Residue changes in a nanobody against a Rhodanobacter ferredoxin subunit

The target is the ferredoxin subunit of a non-heme iron oxygenase from Rhodanobacter, possibly a single domain of it.

Target sequence: MSTWVTVGTVDQVADDEGLAVDVGGKEVGVFKVENTLYAIEDVCPHAYALLSQGFVDGQTVECCLHGAIFDIPTGKCLKEPGGRDLRVYQIRQVDQEIQILDD

Starting nanobody, numbered sequentially along the chain: QVQLQESGGGLVQAGGSLRLSCAASGRGFTIKDMGWFRQAPGKEREFVAAINWSDGSTYDADSVKGRFAISRDNAKNTVYLQMNSLKPEDTAVYYCAARVLVPDGRFLLYKLYWGQGTQVTVSS

The two are predicted to dock like this:
């Protein structure tokens, strides 16, 4: 059973920094790339770091501890040592609210 | 809102031991996990160890496995790092970190808080 969960507001998401939200006990990073919202797993698989606090450059985010790079729209690991691709969540904007699908 | 206070650093001879402590204080937060990072001069900050707050499971960096042990006291919101068999390459500023869930308006957000750091110096 899938449920849309309201996790924050659009103005909480900066252009160069993600927002770390809770979706059913899971930590998810919300990013804005060219005015489009994306939601990906917020914990770097190889290190204990929040990707939402990493280095955002266009549509990529770099883990601040080990330099792994991930594509924000797709969750793909672009540069090791990322270990694996990140889970991508469905996300939508309703008025000022950000909603993520918990499935 | 969440403050982390490290203690226990200092100067120690190679082969010696130190125990670091870090207490989390404040209101309106739930600790998800706490851990230790370190930064040597001219190097990037690196992960040392972390402990899951609910089940006590631990994670150690390969460079410290078998020598360092992380533990916690839930009642005091305090994490500990027992450092044994210290080497000169363990010399660094050690930072406490906490991943917490905090309210921000009507939403819950994950935040990562850092302490100010405590110096550990291991002489040969």

Every structure described here is a computer prediction, and each outcome is calculated from the modelled interface, not measured in a laboratory.

The first design makes two replacements in CDR3 of the starting nanobody, R106Y and Y110F. In this template, Arg106 forms a salt bridge with target Glu97. Tyr110 pairs backbone to backbone with target Ala20, packs against Ala20, Val21, Asp22 and Glu27, and uses its side chain to hydrogen-bond to Asp22 and to the backbone of Gly25. The double change is disfavored by the calculation, and neither new residue is placed with confidence. Tyrosine cannot supply arginine's charge, and phenylalanine lacks the hydroxyl of tyrosine, so lost polar contacts may contribute, though the two effects cannot be separated. The starting nanobody remains the template.

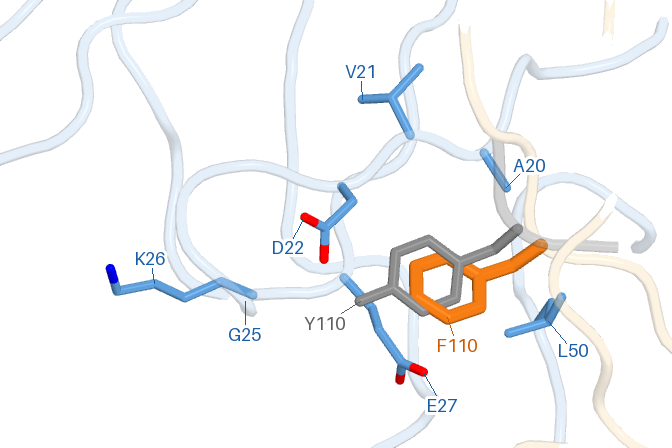
Close-up of Y110F, with the old side chain in gray, the new one in orange and target residues including Ala20, Asp22, Gly25 and Glu27 in blue. Only one of the repeated predictions is pictured each time, with dashes for its possible hydrogen bonds; the text counts only contacts that most of the models share.

The next design changes position 110 alone, Y110W, replacing the same well-connected tyrosine with a larger aromatic residue. It comes out ahead in the prediction, and Trp110 is carried forward. The tryptophan keeps the backbone pairing with target Ala20, the packing on Ala20, Asp22 and Glu27, and a hydrogen bond to Asp22, but gives up the packing on Val21 and the bond to Gly25. Elsewhere, the binder's Ala97 and Leu112 now pack on target Tyr48 and the backbone of Arg45 bonds to His66, while Phe47 leaves Tyr48. The larger aromatic surface probably makes up for the lost polar contact.

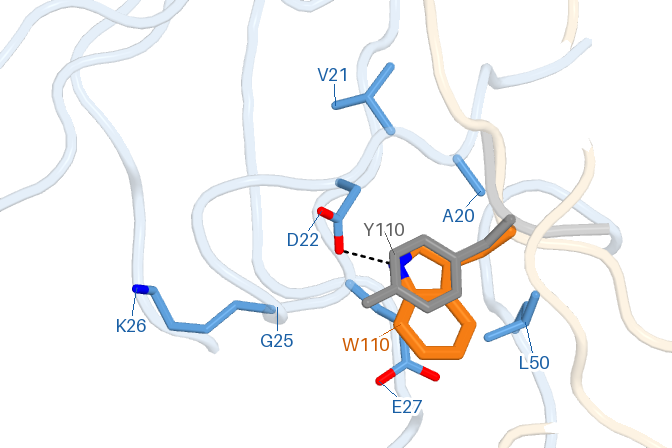
Close-up of Y110W beside target Ala20, Val21, Asp22, Gly25 and Glu27.

A98Y puts a large aromatic side chain near the start of CDR3, where the template's Ala98 makes only slight contact with target Tyr48. The calculation disfavors it. The new tyrosine has no reliable position in the model, so there are no contacts from which to read a cause. One possibility is simply that its bulk is poorly accommodated where alanine was small enough. Ala98 stays.

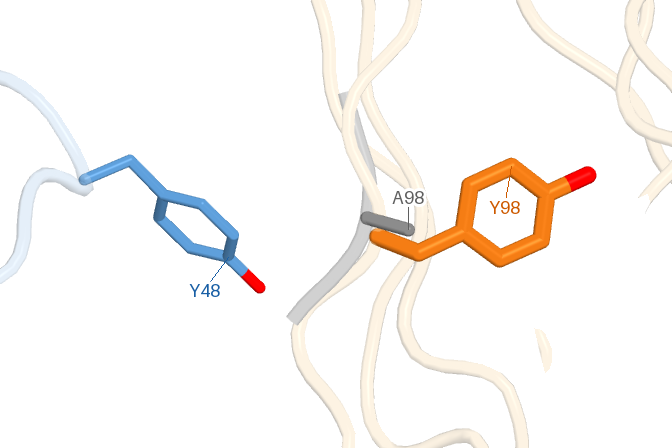
Close-up of A98Y near target Tyr48.

Two CDR3 positions change together in R106F and W110Y. The first removes the arginine that forms a salt bridge with target Glu97; the second returns position 110 to its original tyrosine, in place of the tryptophan that packs on Ala20, Asp22 and Glu27. This design falls far behind the template in the prediction, with neither replacement confidently placed. Phenylalanine carries no charge to offer Glu97, which may be part of the cost, but the pair does not show how much each change contributes. Arg106 and Trp110 are both retained.

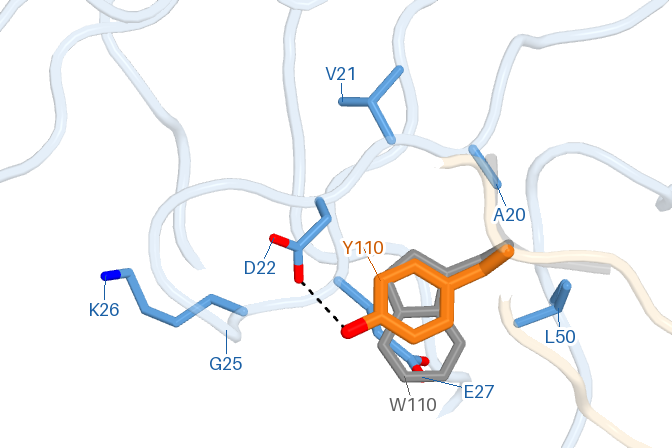
Close-up of W110Y with target Ala20, Asp22, Gly25 and Glu27.

K111L exchanges a charged CDR3 residue for a greasy one of moderate size. The template's Lys111 lies at the edge of the contact area, only lightly touching target Leu50 and Gln53. Even so, the replacement is strongly disfavored by the calculation, and Leu111 cannot be located with confidence. The change removes a positive charge, yet the lysine had no salt bridge to lose, so the contacts do not explain the size of the drop. The template keeps Lys111.

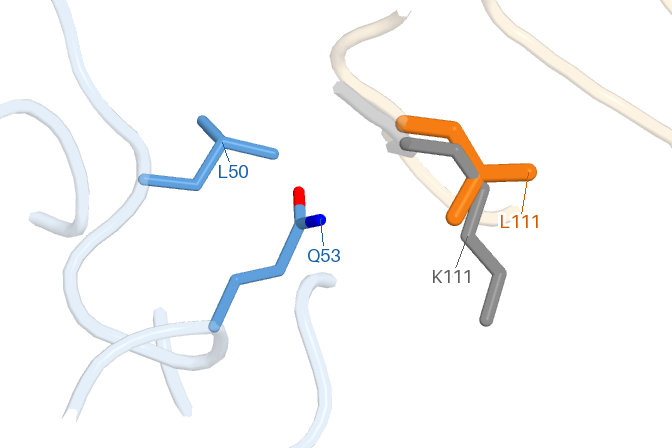
Close-up of K111L with target Leu50 and Gln53.

At position 109, also in CDR3, L109F swaps an aliphatic side chain for an aromatic one. Leu109 packs on target Leu19 and Val21. The prediction puts this design ahead, and Phe109 joins Trp110 in the template. The phenylalanine holds on to Leu19 and Val21 and reaches Gln12 as well. Its greater size probably lets it cover more of this largely nonpolar patch.

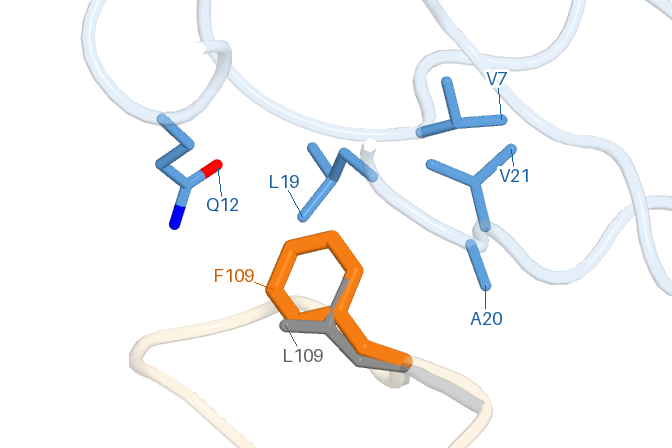
Close-up of L109F with target Gln12, Leu19 and Val21.

K111W and L112F then add two aromatic residues side by side. Lys111 again has only light contact with target Leu50 and Gln53, while Leu112 packs on Tyr48, Ala49 and Leu50 and makes a backbone hydrogen bond to Gln53. Together the replacements come out behind. Trp111 touches its neighbors as lightly as lysine did, and Phe112 keeps the backbone bond but no longer packs on Tyr48. Other binder residues shift too: Asp33 loses its hydrogen bond to Tyr48, Ala97 its packing there and Glu44 its packing on His66, while Phe37 gains Leu65. The added bulk may disturb the contacts around Tyr48, though which residue is responsible is unknown. Neither change is kept.

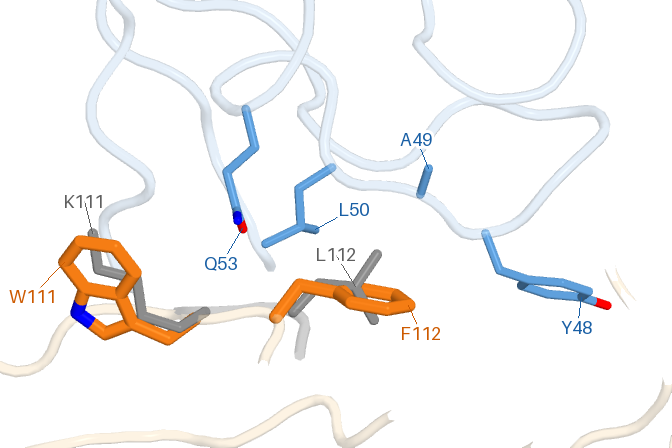
Close-up of K111W and L112F with target Tyr48, Ala49, Leu50 and Gln53.

F107L and L112V both trim CDR3 side chains. Phe107 packs across target Thr6, Val7, Gly8 and Thr9, and Leu112 covers Tyr48, Ala49 and Leu50. The calculation places this design far behind the template, and it gives no confident position for either new residue. Both substitutes are smaller than the residues they replace, so reduced nonpolar coverage is a reasonable suspicion, with the blame left undivided. Phe107 and Leu112 remain.

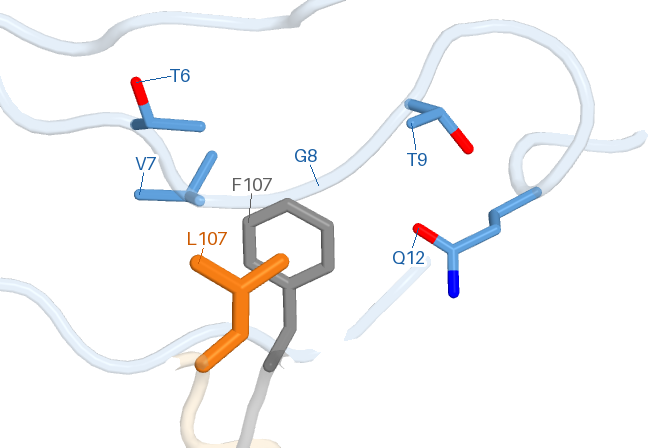
Close-up of F107L with target Thr6, Val7, Gly8 and Thr9.

F107V tests position 107 on its own, replacing the phenylalanine that lies over target Thr6, Val7, Gly8 and Thr9 with a much smaller, branched side chain. It too is strongly disfavored. Val107 is not confidently placed, so its contacts cannot be compared directly, but valine has neither the ring nor the reach of phenylalanine, and that loss of surface is the likeliest reason. The template is unchanged.

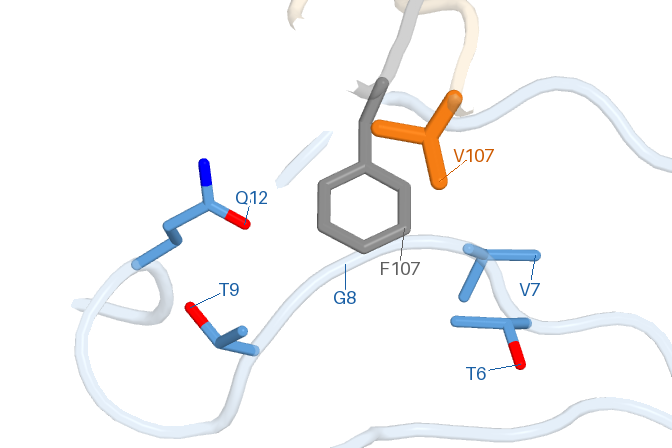
Close-up of F107V with target Thr6, Val7, Gly8 and Thr9.

D33K and Y59D move away from CDR3. Asp33, in CDR1, hydrogen-bonds to target Tyr48 and packs on it; Tyr59, in CDR2, has no steady contact with the target. The pair is favored by the calculation, and both replacements are carried forward alongside Phe109 and Trp110. Lys33 still packs on Tyr48, now with a hydrogen bond from its backbone instead, and Asp59 remains without steady contact. Trp110 also shows packing on Ala20. These small differences do not clearly explain the gain, and nothing separates the effect of one replacement from the other.

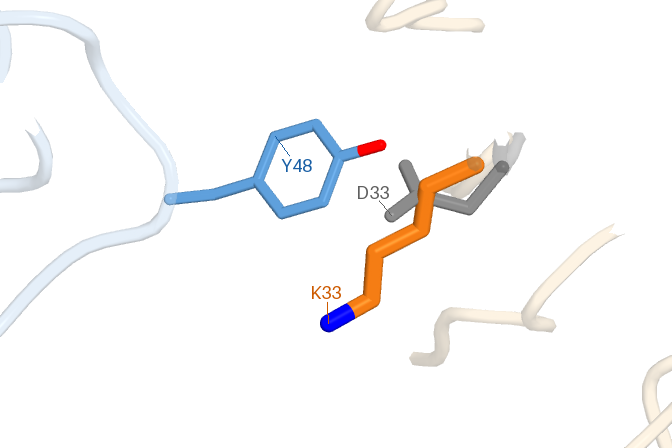
Close-up of D33K with target Tyr48.

L108H and W110N both put polar side chains in CDR3. Leu108 only grazes target Val21 and Asp22, whereas Trp110 combines backbone pairing to Ala20 with packing on Ala20, Asp22 and Glu27 and a bond to Asp22. The design comes out behind the template. His108 makes no steady contact, and Asn110 keeps nothing but the backbone pairing. The binder gains a salt bridge from Lys111 to Glu17 and a backbone bond from Asp104 to Gln12, but Arg99 loses Tyr48, Leu101 loses Asp22 and Phe107 loses Thr9. The missing aromatic surface at 110 is a plausible cause, though His108 may contribute. Both original residues stay.

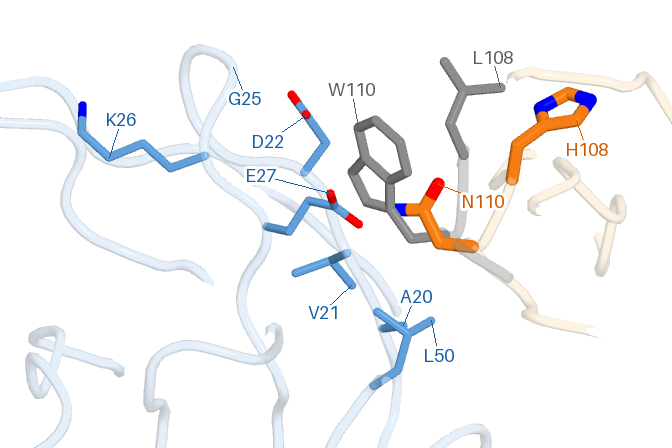
Close-up of L108H and W110N with target Ala20, Val21, Asp22 and Glu27.

L101Y comes paired with L112F. In the template, Leu101 packs on target Asp22, and Leu112 packs on Tyr48, Ala49 and Leu50 with its backbone bonded to Gln53. The prediction puts the pair far behind. Tyr101 has no steady contact, while Phe112 reproduces every contact of the leucine. Arg99 gains packing on Glu27 and Leu50, and Phe107 loses Thr9. The visible losses are too modest to account for so large a setback, and the two changes cannot be told apart. Both leucines are retained.

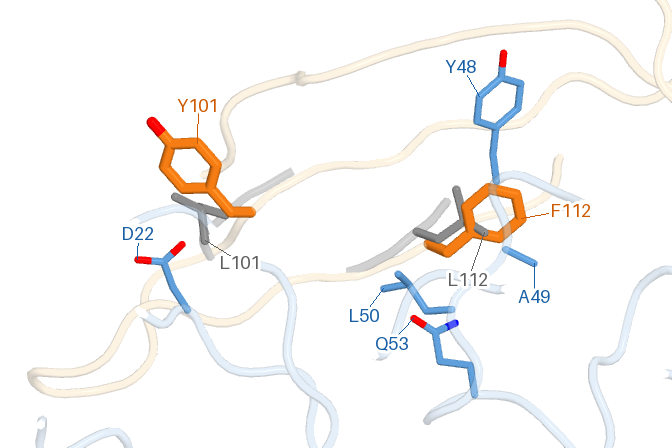
Close-up of L101Y and L112F with target Asp22, Tyr48, Ala49, Leu50 and Gln53.

W110Y, now on its own, restores the starting residue at position 110 while leaving the rest of the template intact. The tryptophan it replaces pairs with target Ala20, packs on Ala20, Asp22 and Glu27, and bonds to Asp22. The calculation disfavors the return to tyrosine. Tyr110 keeps all of those contacts and even adds packing on Val21, so a tally at this position does not explain the result. Nearby, Arg99 gains Glu27, but Leu101 loses Asp22 and Phe107 loses Thr9. Tryptophan's larger aromatic surface remains the simplest explanation, and it stays in the template.

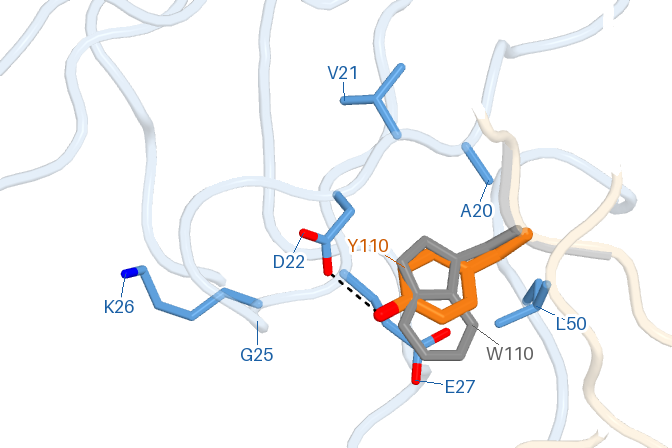
Close-up of W110Y with target Ala20, Val21, Asp22 and Glu27.

F109L and W110Y together restore both neighboring CDR3 residues of the starting nanobody. Phe109 packs on target Gln12, Leu19 and Val21, next to the contacts of Trp110 with Ala20, Asp22 and Glu27. This design drops far below the template in the prediction. Leu109 is left with only Leu19. Tyr110 retains the backbone pairing and the bond to Asp22 and packs on Val21, Asp22 and Glu27, while Arg99 loses Tyr48 and Leu101 loses Asp22. Giving up aromatic size at two adjacent positions probably costs coverage, but the shares are not resolved. Neither replacement is adopted.

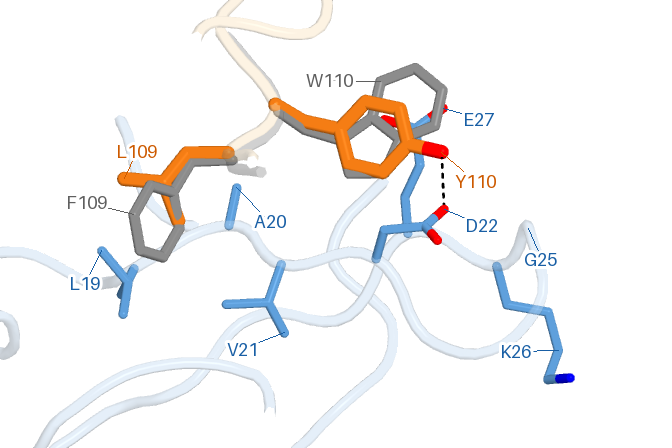
Close-up of F109L and W110Y with target Leu19, Ala20, Val21, Asp22 and Glu27.

W110R offers a positive charge where the template has an aromatic ring system, close to target Asp22 and Glu27. It is strongly disfavored by the calculation, despite an impressive set of contacts. Arg110 keeps the backbone pairing with Ala20, forms salt bridges with Asp22 and Glu27, packs on both and on Val21, and bonds through its side chain to the Val21 backbone. Asp104 also gains a backbone bond to Gln12, while Leu101 loses Asp22 and Phe107 loses Thr9. Apparently, charge pairing does not replace the broad aromatic surface of tryptophan here. Trp110 is kept.

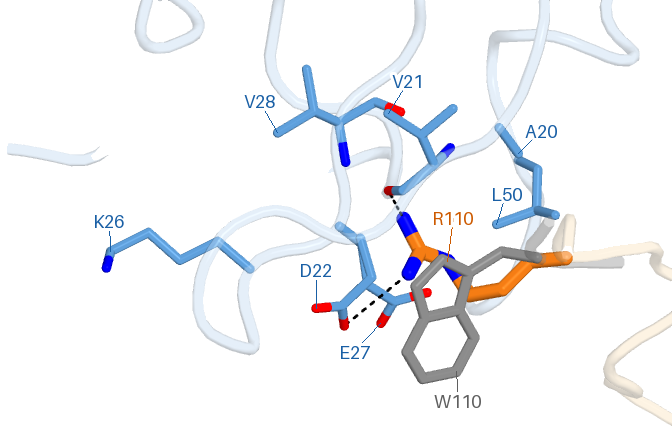
Close-up of W110R with target Ala20, Val21, Asp22 and Glu27.

F109R and W110Y combine a charged residue at 109 with tyrosine at 110. They replace Phe109, which packs on target Gln12, Leu19 and Val21, and Trp110, with its contacts to Ala20, Asp22 and Glu27. The pair comes out behind in the prediction. Arg109 still packs on Leu19 and Val21 and bonds through its side chain to Gln12 and the Val7 backbone; Tyr110 bonds to Asp22 and to the Gly25 backbone. Arg99 gains Glu27 and Leu50 but loses Tyr48, Asp104 gains a bond to Gln12, and Leu101 and Phe107 lose Asp22 and Thr9. The added hydrogen bonds seem not to offset the lost aromatic surface. The template stands.

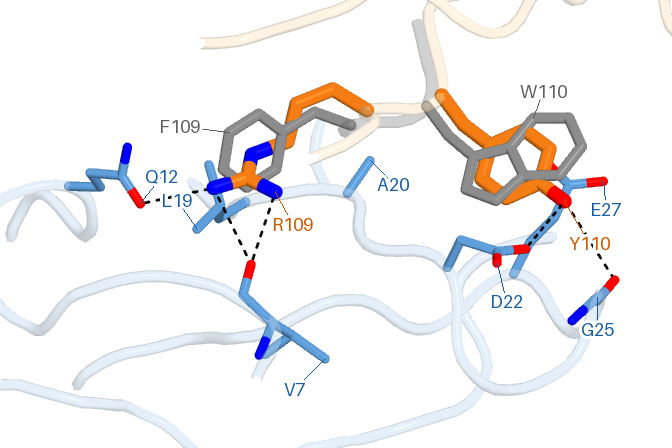
Close-up of F109R and W110Y with target Val7, Gln12, Leu19, Ala20, Asp22 and Gly25.

A50V and F109L pair a slightly larger CDR2 side chain with a return to leucine in CDR3. Ala50 packs on target Tyr48, and Phe109 on Gln12, Leu19 and Val21. This design, too, is disfavored by the calculation. Val50 still packs on Tyr48, whereas Leu109 loses Gln12, even as Asp104 gains a hydrogen bond to it. The smaller side chain at 109 is a likely contributor, but the effect of Val50 is not isolated. Neither change is taken up.

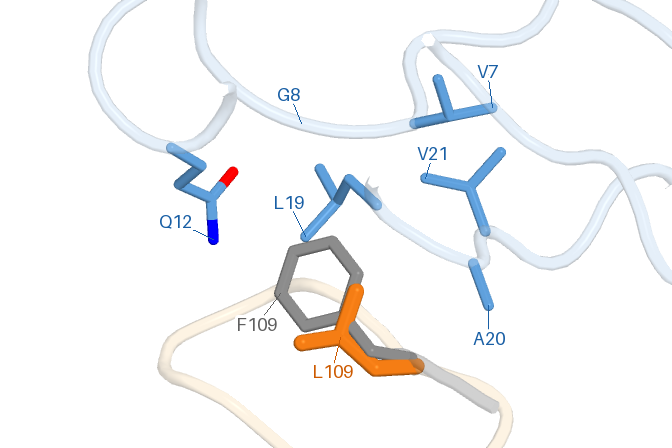
Close-up of F109L with target Gln12, Leu19 and Val21.

The best design overall therefore carries D33K, Y59D, L109F and Y110W, and the calculation places it far ahead of the starting nanobody. Its modelled interface is only moderately confident.

Final nanobody: QVQLQESGGGLVQAGGSLRLSCAASGRGFTIKKMGWFRQAPGKEREFVAAINWSDGSTDDADSVKGRFAISRDNAKNTVYLQMNSLKPEDTAVYYCAARVLVPDGRFLFWKLYWGQGTQVTVSS

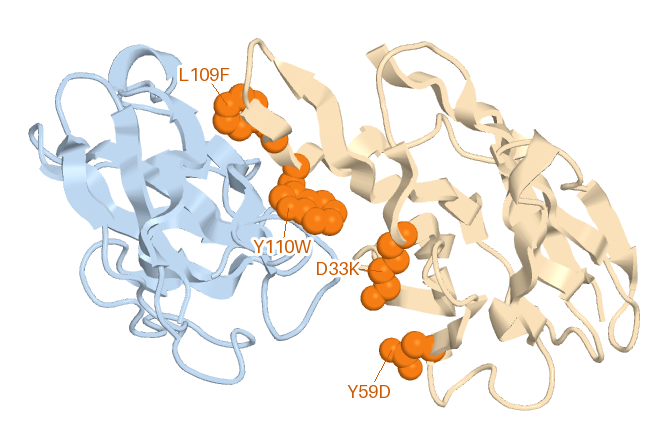
The whole final complex, with the target in pale blue, the binder in pale orange and the side chains that differ from the start as orange spheres.

For this target, the predictions favor a CDR3 that lays large aromatic side chains along the strands. Position 110 is the clearest case: tryptophan beats tyrosine in both single-change comparisons, and arginine does much worse despite its salt bridges to target Asp22 and Glu27. Position 107 calls for phenylalanine over Thr6 to Thr9, since valine alone is heavily penalized and leucine fares badly in a pair. Position 109 favors phenylalanine over leucine beside Gln12, Leu19 and Val21; arginine there was tried only together with a change at 110.

Other lessons are less certain. Lys111 is best left alone, although its contacts do not say why. Position 98 favors alanine over tyrosine. Leu101 and Leu112 appear worth keeping against Asp22 and the Tyr48 to Leu50 loop, but their replacements were always tested in company. So were those of Arg106, whose salt bridge to Glu97 is a sensible feature to preserve. Lys33 and Asp59 are supported only as a pair, and valine at position 50 remains unresolved. Above all, the predictions advise against trading the aromatic surface at 107, 109 and 110 for smaller or more polar side chains, even when the new residue appears to make more hydrogen bonds.